Mutating a minibinder against a bacterial dUTP diphosphatase

The starting design is a 77-residue helical minibinder that rests its first, fourth and fifth helices against a helical surface of bacterial dUTP diphosphatase. All structures and binding outcomes here are computed predictions, not measurements.

Target sequence: MNLTRLFKAQKFLDDGIIEKHSLHGQDLTSNKILALLVEIGGLANETRCFKHWSLKGPSEDNVILEEFVDGVHFFISLAINLGISPESFIVTEDYTKEDINSSFLELYRMVSNLGQIDIKAELHAAFSLFIGIAEIHLGFTWNDIEQGYFRKNAINLKRQEEGY

Starting design: MSIERIALRIAEYVEDPETRRIIEEAARGGPEGRERAERELAERNPDDPAFTAVFADVEGDSDDDTRFLALLLVLIS

Folding the sequences together gives this model.
């Protein structure tokens, strides 16, 4: 896992958003935490893991991966804002639970409680669980995640420059 | 036009002067300039798996601008 490229690309994208919307000096941490909770919900929604009332299976892998990398965007953006280095954010521990539903519930708990003790360590643990959901429960490789990340950021950057 | 501006902004974040030059030429060279730059950058980064994976996406088909920008974002590092 190499996060240096993701951090540099994310900083470039975040700098562009700050400039375009005149956000210099504003604390965006709470906005990004809320956005991250929304993206986690979007991912769970596409896996359909909690929809016991439905016969539909999960969305296609590319749709699920697209929702996953939207969450990666906010994790990396938060890590940059907190001054976390890419080397110190590398996933080294498996925080996944026995099943994906339990892993999502734990992730919601971790992200909702960011900033109660040690926000940097708390964010790193939450990110590790988020990556574990993709790799262990969903079967994505780091290579899949990295490709999806750069593709999605290129789309977002292009839309941003086109005035959307 | 819009892609040119984005590419020149990305070039400002690139530390390697030769890579920056290639990006700046690509930004101004239109579709043919982009193709030359993509080829030259691939030759300079033959063992980079993220680079190879972005170019190997045969299903990533219809939006050459998106593929080009994804490549440039990888090169910021």

Binder helices 1 and 5 meet around target Phe12, while helix 4 lies by target Gln147 and Arg151. Mutations are always in the binder, and each mutant is built on and compared with the reference, the best design so far.

Problem. A42E changes Ala42, a helix 3 residue with no lasting target contact. How does the mutant fare?

Solution. It underperforms heavily in silico and has no reliable binding pose. Contacts do not explain this; glutamate may disturb the binder's own fold.

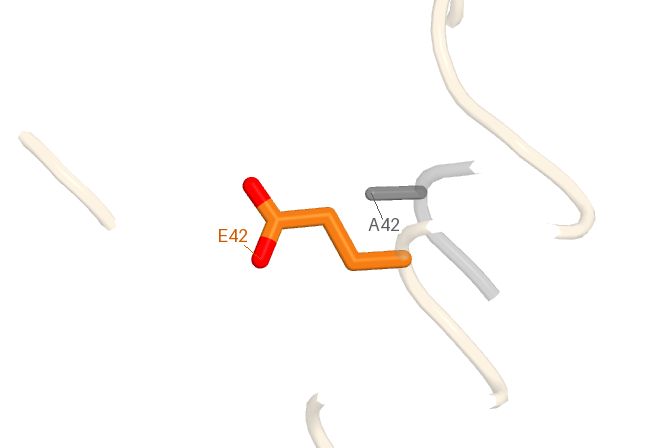
A42E, with no target residue close enough to draw; close-ups show old side chains gray, new ones orange and target residues blue. Only one of the repeated predictions is pictured each time, with dashes for its possible hydrogen bonds; the text goes by what most predictions agree on, which may be fewer bonds.

Problem. D48F alters a salt bridge partner of target Arg5. A53G, A70S and I76E replace residues lying against target Gln147, Phe150 and the Lys8/Phe12 pair, respectively. What follows?

Solution. The mutant underperforms by far in silico, and its placement is uncertain. Losing a charge pair and several nonpolar contacts probably contributes, though no mutation is isolated.

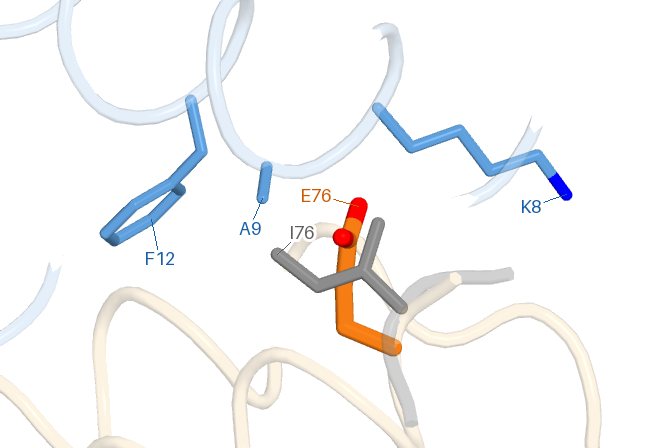
I76E with target Lys8, Ala9 and Phe12.

Problem. Ser2 in helix 1 only grazes target Glu161 and Glu162. What does S2A do?

Solution. It underperforms in silico, leaving no dependable pose. Such faint contacts offer little explanation.

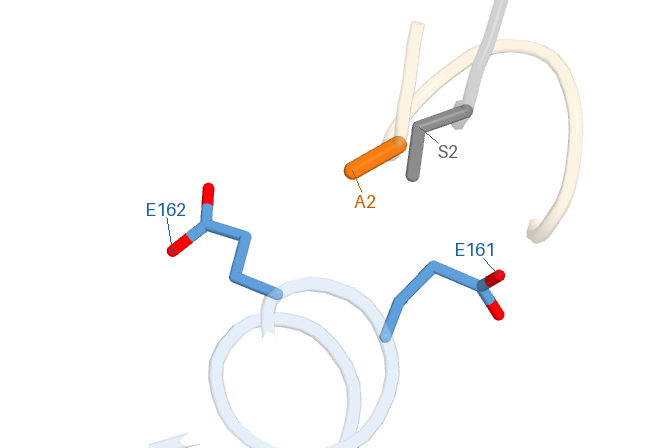
S2A with target Glu161 and Glu162.

Problem. D48S, T66D and L73R come together. Asp48 pairs with target Arg5, Thr66 touches target Ile155, and Leu73 nestles among target Phe12, Phe150, Asn153 and Ala154. What is the result?

Solution. In silico the mutant underperforms severely and cannot be placed with confidence. Burying arginine in a largely nonpolar site is one plausible cause.

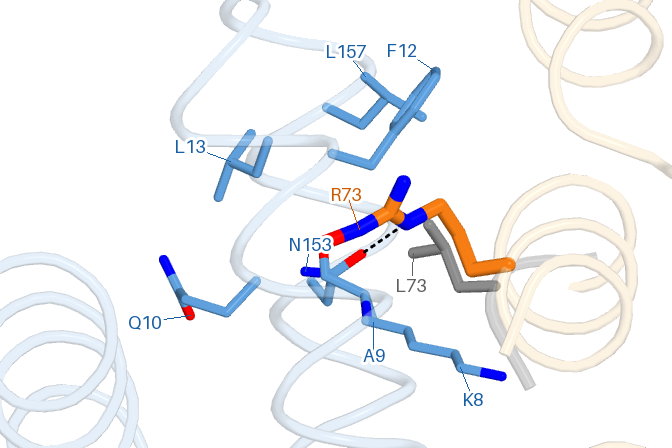
L73R with target residues including Phe12, Asn153 and Leu157.

Problem. R5K, R9K and D63L are combined. Binder Arg5 brushes target Glu161, Arg9 pairs with that glutamate and covers target Phe12, and Asp63 pairs with target Lys158. How does this compare?

Solution. It greatly underperforms in silico, with no trustworthy pose. Leucine cannot form a salt bridge, and lysine lacks arginine's flat stacking group; either could matter.

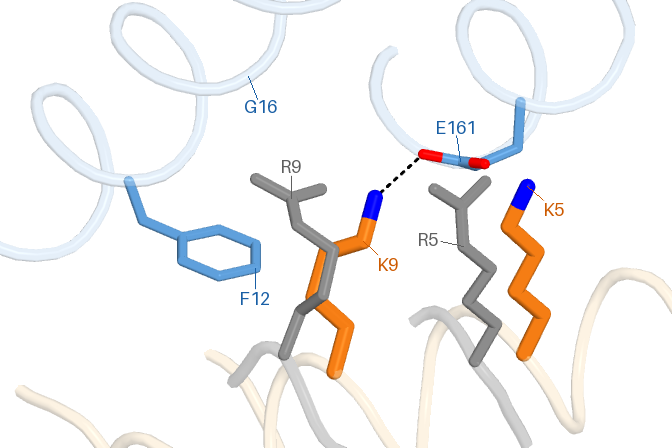
R9K and R5K with target Phe12, Gly16 and Glu161.

Problem. Tyr13 in helix 1 leans on target Phe12 and hydrogen-bonds to target Asp15. What comes of Y13K?

Solution. The mutant underperforms in silico, and its pose is unresolved. Lysine could pair with aspartate, but that probably cannot make up for the lost aromatic packing.

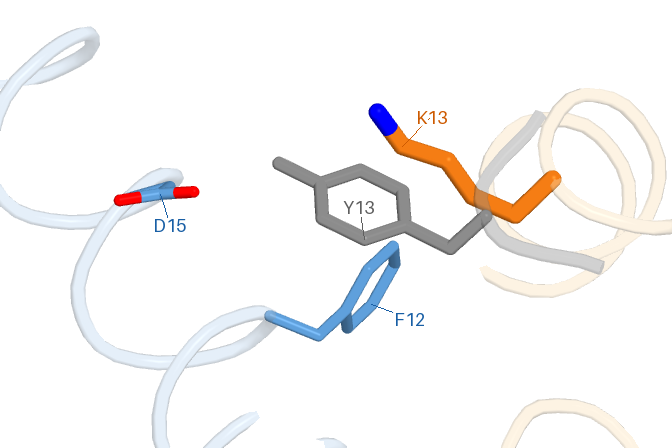
Y13K with target Phe12 and Asp15.

Problem. R9L changes the arginine at target Phe12 and Glu161, G60D a loop glycine skimming target Arg151, and L69H a leucine against target Ala154. What happens?

Solution. This mutant underperforms by a wide margin in silico and finds no convincing pose. A lost salt bridge, a stiffer loop or a polar ring at a packing site might be responsible.

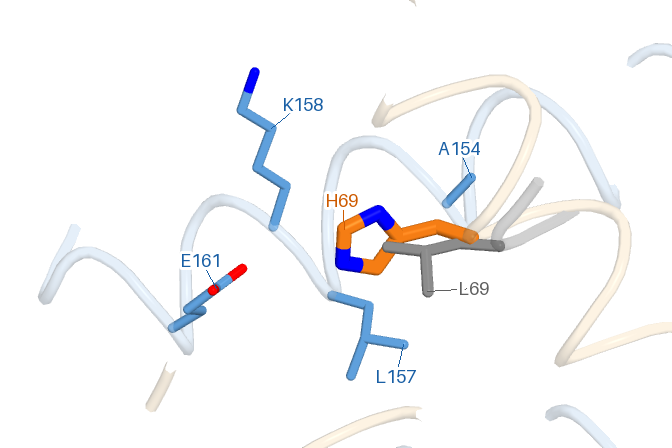
L69H with target Ala154, Leu157, Lys158 and Glu161.

Problem. T19A, A50V and D57A are made together. Thr19 has no regular target contact, while in helix 4 Ala50 grazes target Arg5 and Asp57 pairs with target Arg151. What is the effect?

Solution. The mutant far outperforms the reference in silico and replaces it. Val50 packs against target Arg5 and Glu146, Ala57 meets target Gln147, and Ala19 stays clear. Binder Val54 reaches target Phe150, and binder Asp61 takes over the bridge to target Arg151. Binder Arg9 loses its salt bridge and Ala70 its packing. Helix 4 seems to seat better, though the credit cannot be divided.

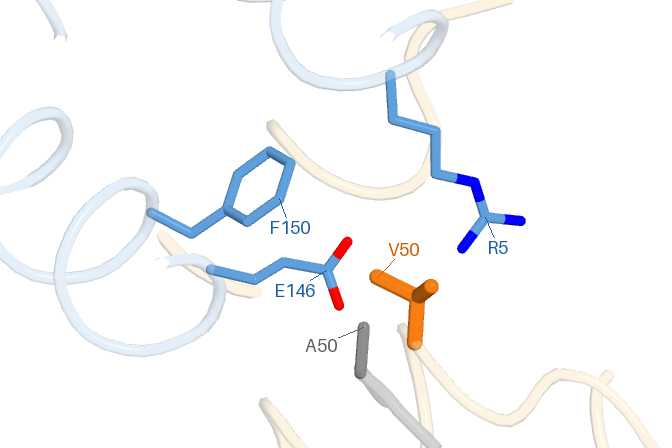
A50V with target Arg5, Glu146 and Phe150.

Problem. S2A, E15S and L72A alter residues currently without stable target contacts. They accompany A70T, in helix 5, where Ala70 lightly touches target Phe150, Arg151 and Ala154. How do they fare?

Solution. Together they outperform in silico, giving a new reference. Thr70 rests on target Phe150 and Arg151, perhaps filling a gap, and Ala2 meets target Glu161; Ser15 and Ala72 remain uninvolved. Binder Ile6, Thr66 and Leu69 engage target Lys158, while Tyr13 loses its hydrogen bond and Ala53 and Val54 lose packing. S2A underperformed alone, so its effect may depend on context.

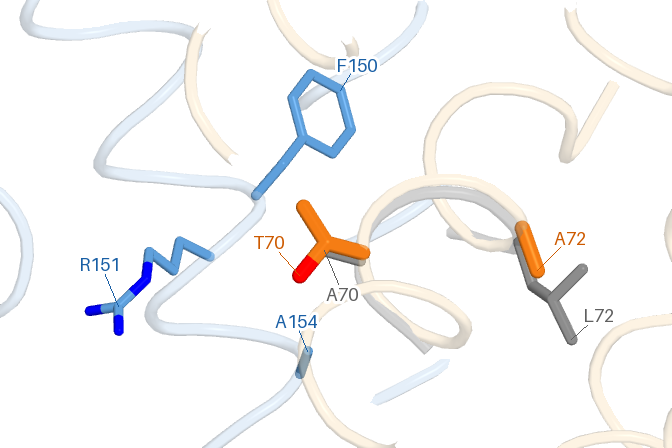
A70T and L72A with target Phe150, Arg151 and Ala154.

Problem. R9Y, L69K and I76T replace residues touching target Phe12, Lys158 and the Lys8/Phe12 pair, respectively. What results?

Solution. The mutant underperforms badly in silico, without a credible pose. Lys69 may repel target Lys158, and the other mutations may disrupt packing around target Phe12.

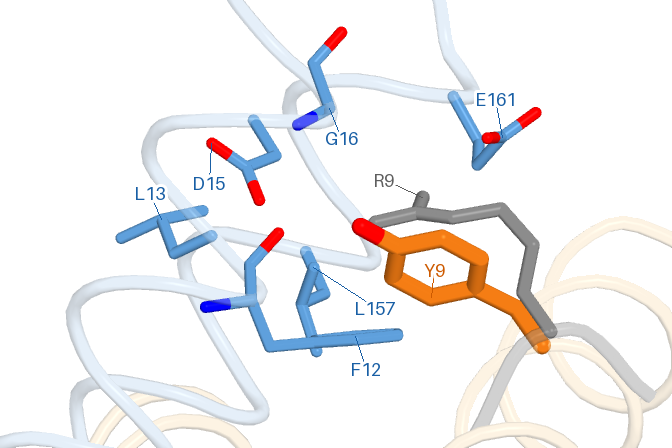
R9Y, laid onto the reference's pose, with target residues including Phe12 and Glu161.

Problem. D65E, L73F and V74I all fall in helix 5. Asp65 contacts target Lys158; Leu73 contacts target Phe12, Asn153, Ala154 and Leu157; Val74 contacts target Arg5 and Phe150. How does the mutant compare?

Solution. It underperforms in silico. Glu65 forms a salt bridge with target Lys158, Phe73 adds target Leu13, and Ile74 keeps the same partners, but binder Ala57 leaves target Gln147. The extra bulk may lift helix 4 away.

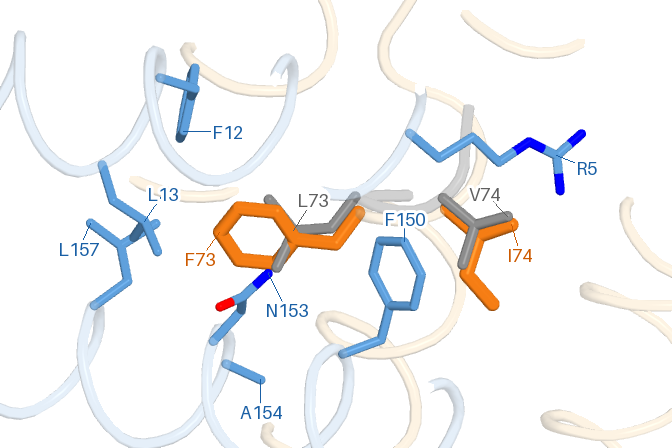
L73F and V74I with target residues including Arg5, Phe12, Leu13 and Phe150.

Problem. A53H, D61Q, T66Y and L69W are combined. Ala53 skims target Asn143, Asp61 pairs with target Arg151, and Thr66 hydrogen-bonds to target Lys158, which Leu69 also touches. What follows?

Solution. In silico the mutant underperforms drastically, and its position is uncertain. The large rings may crowd the interface, and glutamine lacks the charge for a salt bridge.

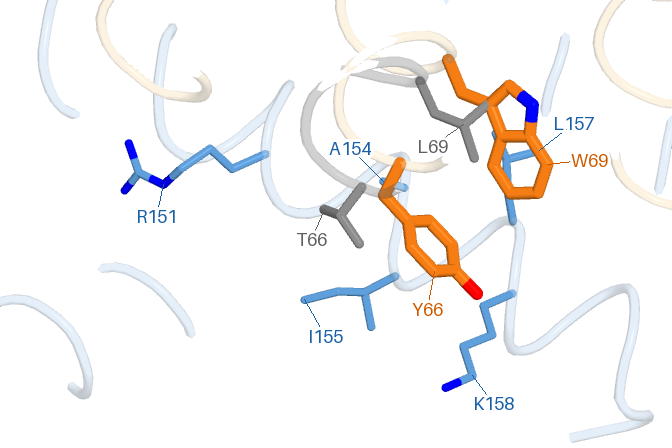
T66Y and L69W with target residues including Ala154, Ile155 and Lys158.

Problem. Leu69 in helix 5 lies against target Lys158. What does L69I do?

Solution. It outperforms in silico and becomes the reference. Ile69 touches target Ala154 as well as Lys158, suggesting that branching nearer the backbone fits better at the same size.

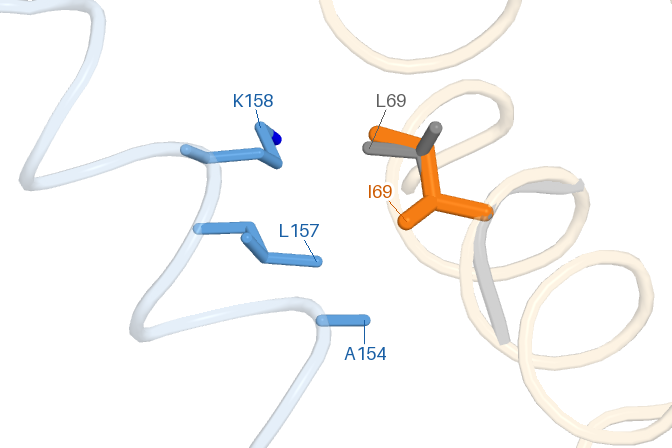
L69I with target Ala154, Leu157 and Lys158.

Problem. E32A, T52V and D64V alter residues with no persistent target contact, and S77D changes the terminal serine, which has a backbone hydrogen bond with target Lys8. What is the outcome?

Solution. The mutant roughly matches the reference in silico and is not kept. Asp77 only brushes target Lys8, the other new residues stay clear, and binder Ile3 replaces Asp65 against target Lys158. These positions appear tolerant, unless their effects cancel.

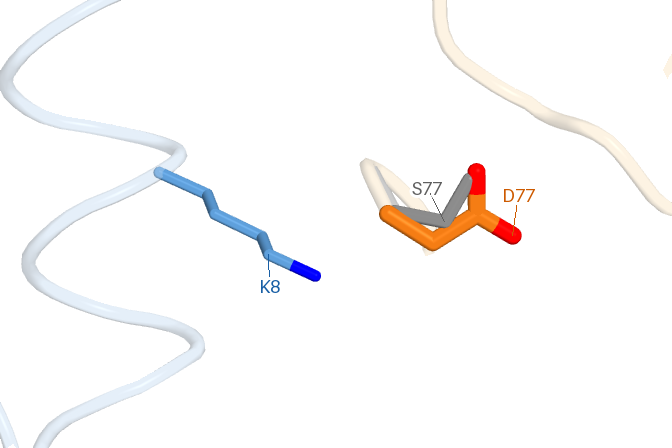
S77D with target Lys8.

Problem. Ile10 in helix 1 sits against target Phe12. How does I10R fare?

Solution. It underperforms sharply in silico, with no reliable pose. A long, charged side chain probably cannot be accommodated in this nonpolar cluster.

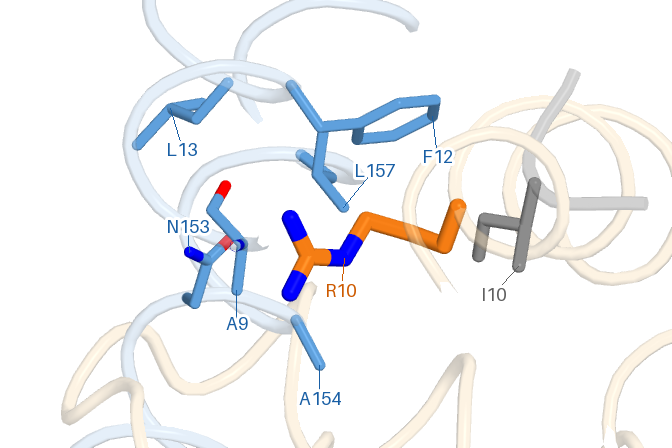
I10R, laid onto the reference's pose, with target residues including Phe12, Leu13 and Leu157.

Problem. Ala53 in helix 4 now has no consistent target contact. What comes of A53S?

Solution. The mutant outperforms in silico and is carried forward. Ser53 hydrogen-bonds to target Gln147, and binder Ala57 gains a backbone hydrogen bond with target Arg151. The small hydroxyl likely anchors the helix without crowding it.

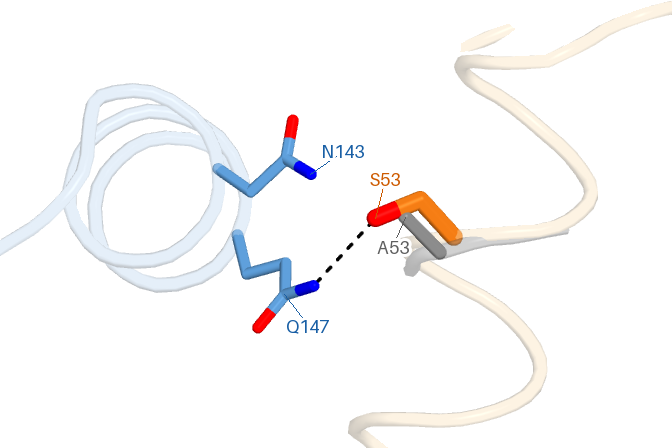
A53S with target Asn143 and Gln147.

Problem. V50M, S53A and A57E alter helix 4. Val50 touches target Arg5 and Glu146, Ser53 hydrogen-bonds to target Gln147, and Ala57 meets target Gln147 and Arg151. What happens?

Solution. The mutant underperforms markedly in silico. Met50 trades target Glu146 for Phe150, Ala53 loses the hydrogen bond, and Glu57 forms a salt bridge with target Arg151. Binder Tyr13 regains target Asp15, and Leu73 regains target Phe150. Undoing A53S probably costs something, and the longer side chains may fit poorly.

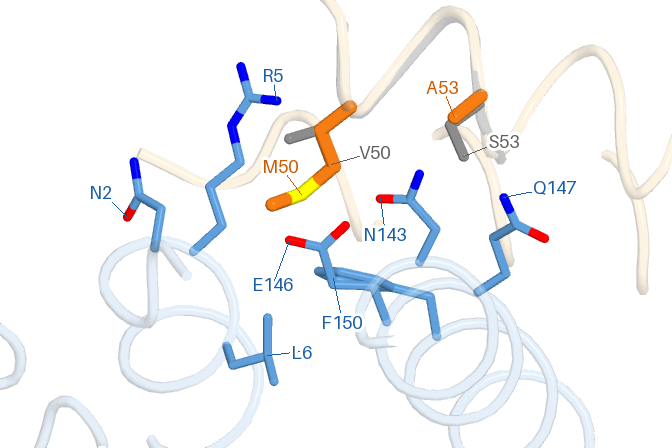
V50M and S53A with target residues including Arg5, Glu146, Gln147 and Phe150.

Problem. Val50 rests on target Arg5 and Glu146. What is the effect of V50A?

Solution. It underperforms in silico. Ala50 keeps target Arg5 but loses Glu146. Binder Val74 gains a backbone hydrogen bond with target Arg5, while Arg9 loses one to the backbone of target Phe12. Valine's extra methyl groups apparently fill useful space.

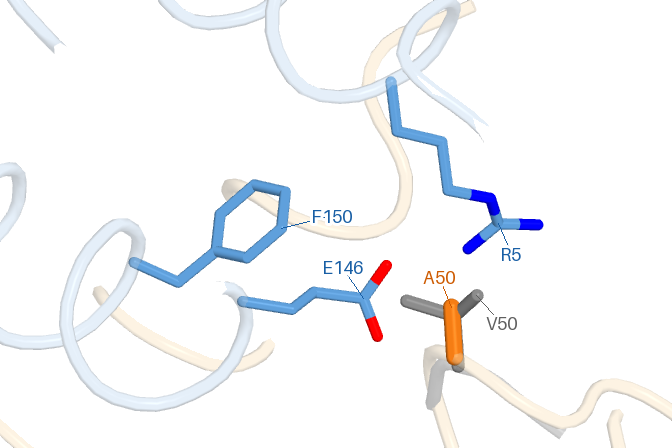
V50A with target Arg5, Glu146 and Phe150.

The best design overall is the A53S mutant, which carries S2A, E15S, T19A, A50V, A53S, D57A, L69I, A70T and L72A. It far outperforms the starting design in silico, and its interface is predicted with confidence.

Final design: MAIERIALRIAEYVSDPEARRIIEEAARGGPEGRERAERELAERNPDDPVFTSVFAAVEGDSDDDTRFITLALVLIS

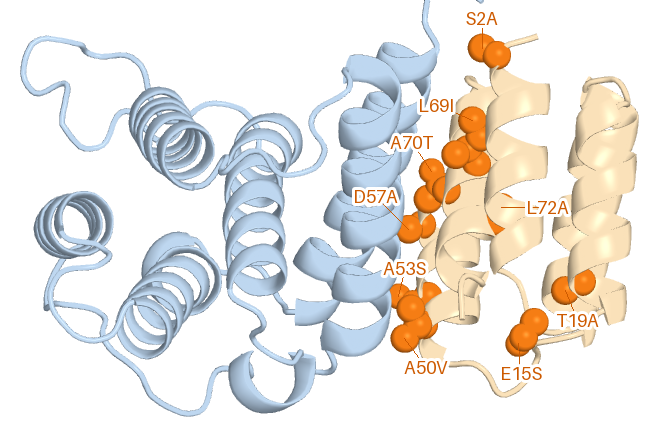
The final complex, with the target pale blue, the binder pale orange and side chains that differ from the start as orange spheres.

The predictions favor surrounding target Phe12 with nonpolar binder residues Ile10, Leu73 and Ile76, flanked by Tyr13 and Arg9. They favor compact, branched side chains nearby: Val50 at target Arg5 and Glu146, Ile69 at target Ala154, and Thr70 and Val74 at target Phe150. Small binder residues suit target Gln147, with Ser53 supplying a hydrogen bond beside Ala57. Complementary charges complete the modelled interface, as binder Asp48, Asp61, Asp63 and Arg5 pair with target Arg5, Arg151, Lys158 and Glu161, respectively.

The predictions disfavor positive charge at binder positions 10 and 13 and shrinking Val50. Less certainly, since these mutations came in groups, they disfavor charge or large rings at 69 and 73 and long side chains along helix 4. An added salt bridge does not ensure better predicted binding, and even a position away from the interface, such as binder Ala42, can be sensitive.